The target was the biotin/lipoyl attachment protein from Corynebacterium.

Target sequence: MKICAPFAGIVRYHVAPGQMVATGDVLATVEAVKLEAPVAAPGPGTIGKLGTDDFADVVGGDELLTLEAGEERP

Starting antibody Fv, numbered sequentially along each chain: VH: QVQLEQSGAEVKKPGSSVKVSCKASGPTFDFSYISWVRQAPGQGLEWMGRILPLVSYTNYAQKFQGRVTFTADKSTATSYMELRSLKSEDTAVYYCARRPIGSVEFGMDVWGLGTTVTVSS VL: DIVMTQSPLSLPVIPGEPASISCRSSQSLLYGNGNNYLDWYLQKPGQSPQLLIYLGSNRASGVPDRFSGSGSGTDFTLTISRVEAEDVGVYYCLQQAQAPPLTFGGGTKLEIK

Every structure and binding effect below was predicted by computation, not measured.

## Round 1

The first mutations were VH Tyr33Arg/VL Tyr37Gly. VH Tyr33 had rested against target Asp25 and hydrogen-bonded to the Val26 backbone. VL Tyr37 had covered target Met20, Ala22 and Pro44 and bonded to the Val21 backbone.

Predicted consequence: weakened binding. The model could not place the variant reliably, probably because two rings that supplied both packing and hydrogen bonds were lost at once. The starting design remained the baseline.

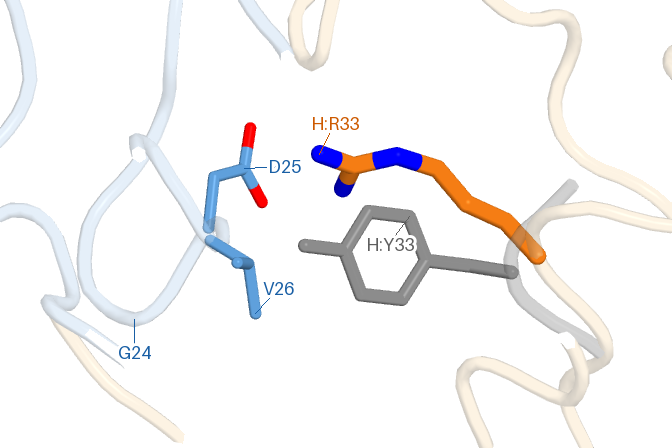
VH Tyr33Arg overlaid on the baseline pose, with the old side chain gray, the new one orange and target Gly24, Asp25 and Val26 blue. Dashes in these pictures mark polar contacts in a single prediction; the text goes by what most predictions agree on, which may be fewer bonds.

## Round 2

VH Tyr33Gln/VH Arg50Ser/VL Gln96Val replaced two partners of target Asp25: the VH Tyr33 ring, and VH Arg50, which had formed a salt bridge to it and a hydrogen bond to the target Gly24 backbone. VL Gln96 had grazed target Ala22.

Checked in silico; it looked like a downgrade. No dependable pose emerged, but losing the ring and a positive charge beside Asp25 was a plausible cause.

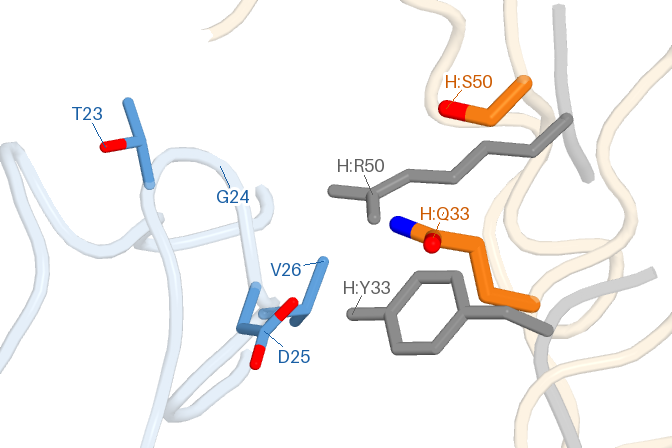
VH Tyr33Gln/VH Arg50Ser beside target Thr23, Gly24, Asp25 and Val26.

## Round 3

VH Arg50Tyr/VL Leu30Phe exchanged the arginine paired with target Asp25 and a leucine that had brushed target Glu72.

Predicted verdict on this variant: an impaired binder. Its placement was uncertain. Tyrosine, like serine, cannot form a salt bridge, which suggested that the charge at VH 50 mattered, though neither replacement was tested alone.

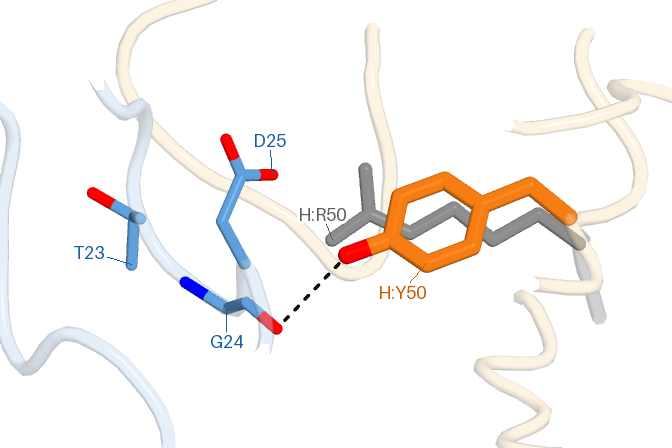
VH Arg50Tyr with target Thr23, Gly24 and Asp25.

## Round 4

VH Ile101Glu/VL Gln98Leu altered two marginal contacts, the isoleucine's with target His14 and Gln19 and the glutamine's with target Thr23.

According to the structural model, the pair decreased binding. The new complex was too uncertain to interpret, and such faint original contacts did not explain the loss.

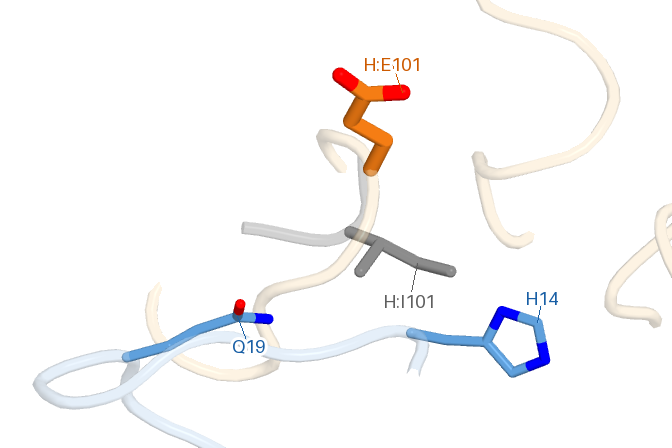
VH Ile101Glu overlaid on the baseline pose near target His14 and Gln19.

## Round 5

Next came VL Tyr31Phe/VL Ala99Ile. The tyrosine had lain against target Pro44, while the alanine had only just reached target Thr23.

For the binder in complex with the target, this was predicted to be a strongly affinity-enhancing change. VL Phe31 kept Pro44 and also met target Glu72, and VL Ile99 settled against Thr23. Added nonpolar contact may have helped, but the two contributions could not be separated. The variant became the baseline.

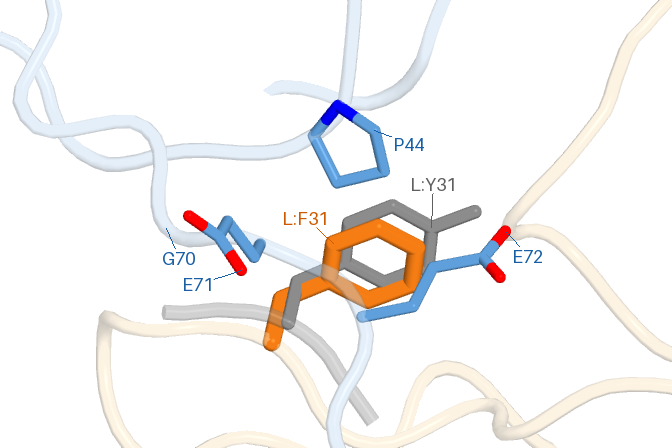
VL Tyr31Phe with target Pro44, Gly70, Glu71 and Glu72.

## Round 6

VH Phe106Pro/VL Tyr37Phe changed two rings sharing one patch. VH Phe106 had covered target Met20, Val21 and Ala22. VL Tyr37 had touched Met20, Ala22 and Pro44, and in this baseline bonded to the backbones of Val21 and Gly45.

Relative to the baseline, the pair weakened the predicted association. VH Pro106 held no lasting contact, while VL Phe37 kept its packing but, lacking the hydroxyl, lost both hydrogen bonds. Contacts from VH Tyr33 to target Asp25 and from VL Asn33 to Gly45 also lapsed. New packing of VH Val55 against target Glu36 and Pro38 apparently did not compensate.

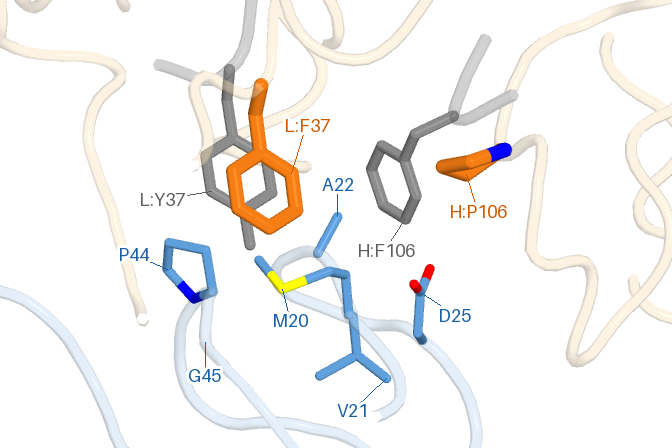
VL Tyr37Phe/VH Phe106Pro around target Met20, Val21, Ala22, Pro44 and Gly45.

## Round 7

The mutations were VL Ala60Tyr/VL Gln98Glu/VL Ile99Ala. Ala60 had made no stable target contact, Gln98 had skimmed target Thr23, and Ile99 had pressed against it.

Computed consequence: weakened binding. VL Tyr60 found no partner, VL Glu98 and Ala99 only grazed Thr23, and VL Asn35 slipped off target Met20. Reduced packing might have contributed, but no single mutation could be blamed.

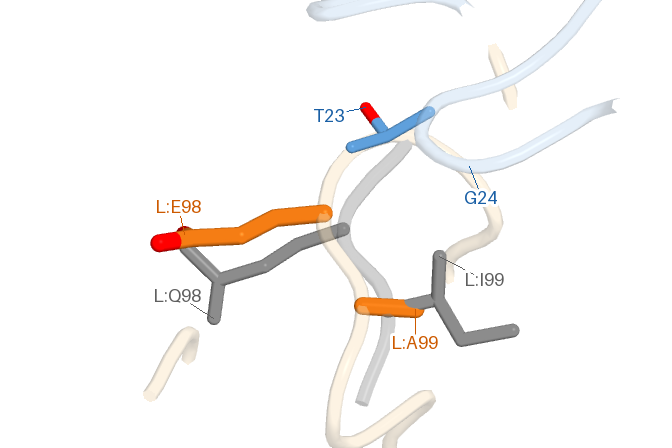
VL Gln98Glu/VL Ile99Ala beside target Thr23 and Gly24.

## Round 8

VH Phe106Lys/VL Asn33Ile replaced the ring over target Met20, Val21 and Ala22, and an asparagine that had touched target Gly45 and hydrogen-bonded to Thr46.

Checked in silico; it looked like a large downgrade. The model settled on no trustworthy arrangement. Lysine would bring charge to a nonpolar patch and, like proline, lacks the flat aromatic face, while an isoleucine side chain cannot hydrogen-bond. Either could have been costly.

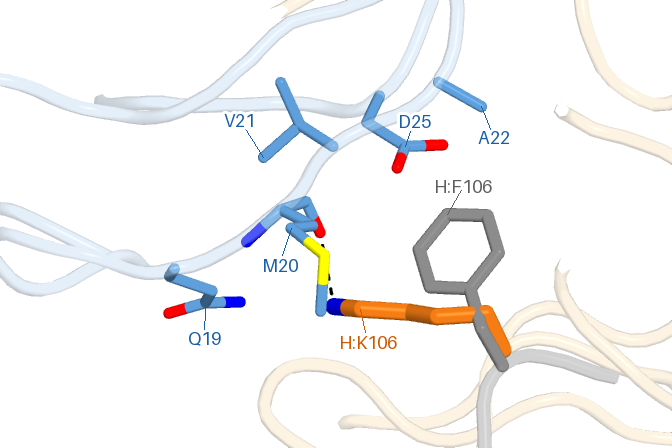
VH Phe106Lys with target Gln19, Met20, Val21, Ala22 and Asp25.

## Round 9

In VH Gly102Trp/VL Ser28Thr, the glycine had lightly touched target Gln19, and the serine had bonded to the target Arg73 backbone.

Predicted verdict on this variant: a roughly equivalent binder. VH Trp102 bonded to the target His14 backbone, and the VH Ile101 backbone gained a bond to Gln19. VL Thr28 traded the Arg73 bond for packing against target Glu72. Gains and losses may have cancelled, and the baseline stood.

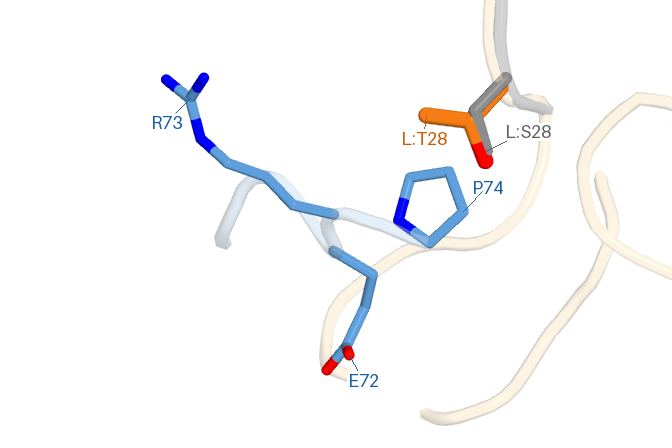
VL Ser28Thr near target Glu72, Arg73 and Pro74.

## Round 10

VH Phe31Arg/VL Asn35Gln changed a ring in glancing contact with target His14 and an amide lying against target Met20.

According to the structural model, the pair increased binding. VH Arg31 hydrogen-bonded to the His14 backbone, and VL Gln35 stayed on Met20. Arginine's reach and hydrogen-bond donors plausibly suited that backbone, though the longer amide may also have helped. Both mutations entered the baseline.

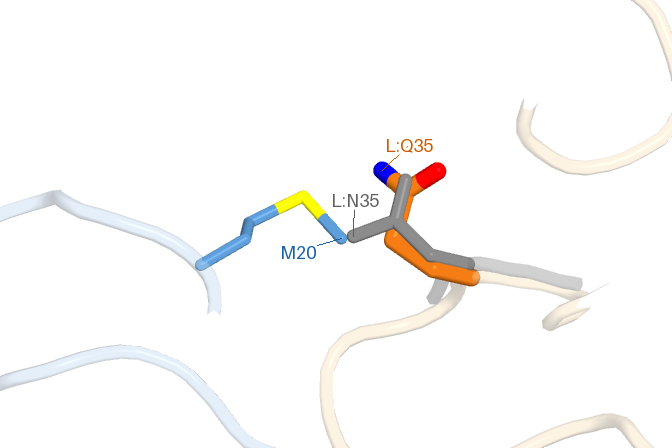
VL Asn35Gln beside target Met20.

## Round 11

VH Arg31Tyr/VL Phe31Tyr removed the arginine bonded to target His14 and restored the hydroxyl on the ring against target Pro44.

In complex with the target, the variant was predicted to be about affinity-neutral. VH Tyr31 merely brushed His14, VL Tyr31 kept Pro44, and VH Tyr57 lost a contact with target Ala40. This suggested that neither the His14 bond nor phenylalanine at VL 31 was essential. The baseline was kept.

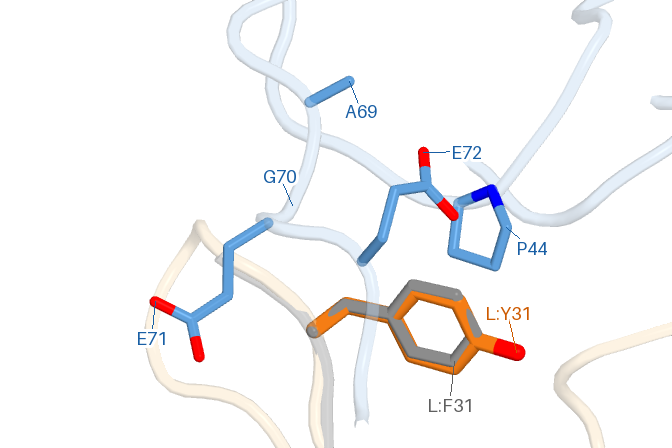
VL Phe31Tyr with target Pro44 and Ala69 through Glu72.

## Round 12

The mutations were VH Tyr33Lys/VH Leu52Thr/VL Gly32Ser. The tyrosine had engaged target Asp25 and Val26, the leucine had leaned on Val26, and the glycine had skimmed target Ala69 and Glu71.

Relative to the baseline, the set greatly weakened the predicted association. No reliable pose remained. Loss of the surface around Asp25 and Val26 was a likely cause. As in round 1, a positive charge at VH 33 seemed no substitute for tyrosine, despite the nearby aspartate.

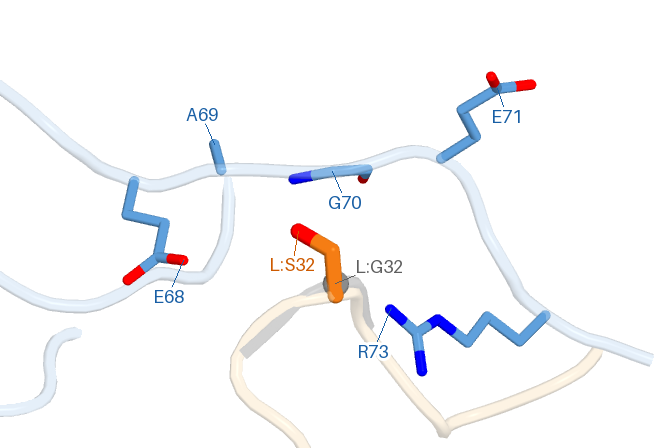
VL Gly32Ser near target Glu68 through Glu71 and Arg73.

## Round 13

In VH Gly107Ala/VL Gln98Glu/VL Ile99Ala, the glycine had lacked any persistent target contact, the glutamine had grazed target Thr23, and the isoleucine had rested on it.

Predicted consequence: strengthened binding, and all three joined the baseline. The contacts did not explain why, since VH Ala107 had no steady partner and VL Glu98 and Ala99 scarcely reached Thr23. The same VL pair had fared worse in round 7, so VH Ala107 may have helped by stiffening its loop. That round, however, also carried VL Ala60Tyr and used an earlier baseline.

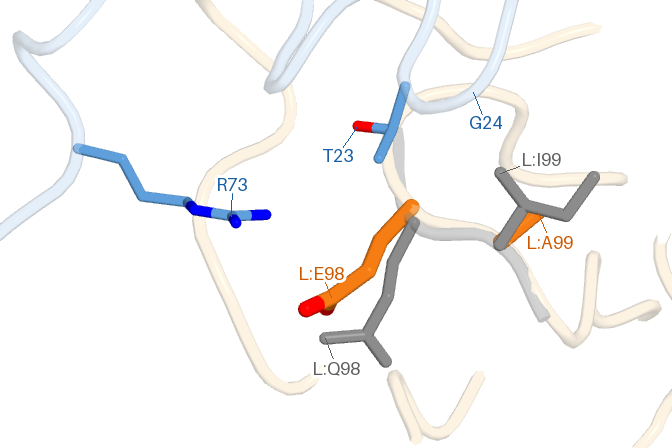
VL Gln98Glu/VL Ile99Ala with target Thr23, Gly24 and Arg73.

## Round 14

VH Arg99Tyr/VH Gly102Ile replaced the second arginine salt-bridged to target Asp25 and the glycine at the edge of target Gln19.

Checked in silico; it looked like a severe downgrade. VH Tyr99 offered Asp25 only a hydrogen bond, and VH Tyr33 lost its packing there. VH Ile102 brushed target His14 and Gln19, VH Ile101 gained contacts with both, and VL Tyr37 added packing against target Val21. The lost charge pairing probably outweighed these additions.

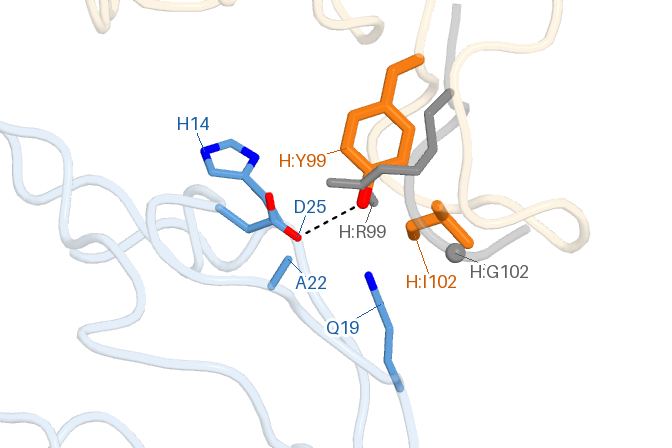
VH Arg99Tyr/VH Gly102Ile with target His14, Gln19, Ala22 and Asp25.

## Round 15

VH Arg31Phe/VH Gly102Leu/VL Phe31Tyr changed residues that had, respectively, bonded to the target His14 backbone, grazed Gln19 and lain against Pro44.

Predicted verdict on this variant: an impaired binder. VH Phe31 lost hold of the target, VH Leu102 packed against Gln19, and VL Tyr31 kept Pro44. The backbones of VH Ile101 and VL Ala97 gained bonds to target Gln19 and Thr23, respectively. The contacts gave no clear reason, since losing the His14 bond had been tolerated in round 11.

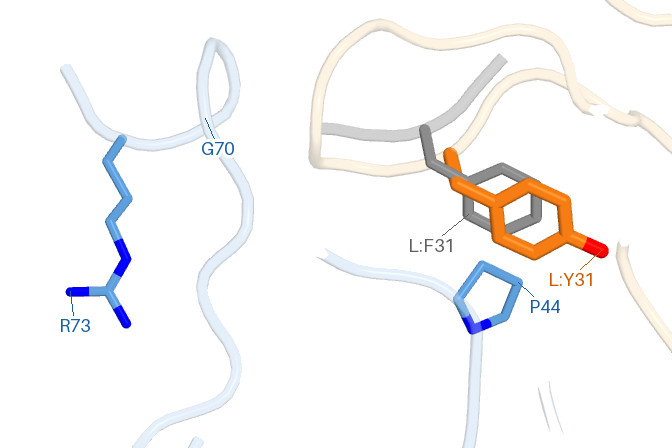
VL Phe31Tyr near target Pro44, Gly70 and Arg73.

## Round 16

VH Tyr57Trp/VH Phe106Pro/VL Phe31Asp changed three aromatic residues. VH Tyr57 had spanned target Val26, Pro38 and Ala40, VH Phe106 had covered Met20 through Ala22, and VL Phe31 had met Pro44.

According to the structural model, the set sharply decreased binding. VH Trp57 kept Val26 and Pro38 but lost Ala40, and VH Pro106 hardly reached Met20. VL Asp31 left Pro44 for faint contacts nearby, and VL Asn33 came off target Gly45. The loss of nonpolar packing probably outweighed a new hydrogen bond from VH Arg31 to target His14.

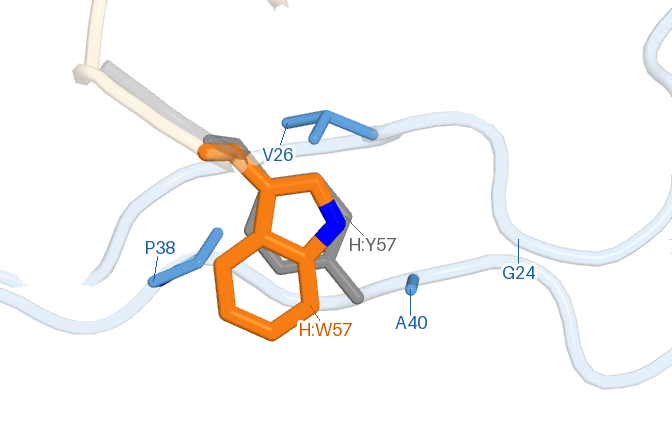
VH Tyr57Trp with target Gly24, Val26, Pro38 and Ala40.

## Final design and target preferences

The best design came from round 13 and carried VH Phe31Arg/VH Gly107Ala/VL Tyr31Phe/VL Asn35Gln/VL Gln98Glu. It was predicted to bind far better than the start, with a confidently modelled interface.

Final sequence: VH: QVQLEQSGAEVKKPGSSVKVSCKASGPTFDRSYISWVRQAPGQGLEWMGRILPLVSYTNYAQKFQGRVTFTADKSTATSYMELRSLKSEDTAVYYCARRPIGSVEFAMDVWGLGTTVTVSS VL: DIVMTQSPLSLPVIPGEPASISCRSSQSLLFGNGQNYLDWYLQKPGQSPQLLIYLGSNRASGVPDRFSGSGSGTDFTLTISRVEAEDVGVYYCLQQAEAPPLTFGGGTKLEIK

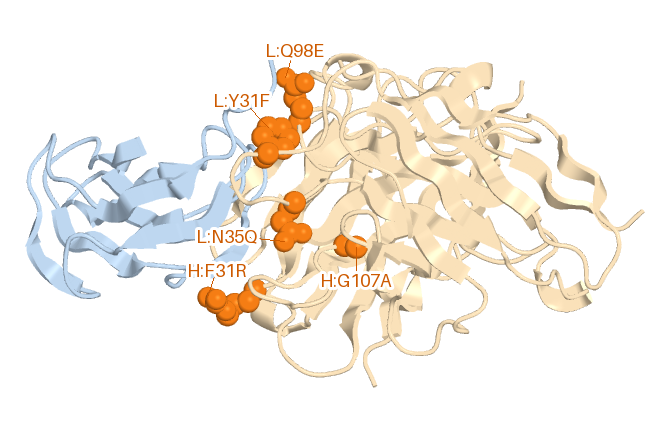
The final complex, with the target pale blue, the binder pale orange and side chains that differ from the start as orange spheres.

Because mutations always came in groups, the preferences at single positions were inferences. The predictions favored arginines at VH 50 and VH 99 to pair with target Asp25, with VH Tyr33 lying against that residue and bonding to the Val26 backbone. Next to them, VH Leu52 and Tyr57 supplied nonpolar surface for target Val26, with the tyrosine extending to Pro38 and Ala40.

Over target Met20, Val21, Ala22 and Pro44, the predictions favored aromatic rings: phenylalanine at VH 106, tyrosine with its backbone-binding hydroxyl at VL 37, and phenylalanine or possibly tyrosine at VL 31. Amides suited the border, with VL Asn33 bonding to target Thr46 and VL Gln35 lying on Met20.

The rim, including VH 31 and VL 98 and 99, allowed more variety, although extra contacts from bulky residues at VH 102 came with no predicted gain. The changes to avoid, by these predictions, were removing either charge at target Asp25 and replacing the central aromatic residues with small, charged or proline side chains.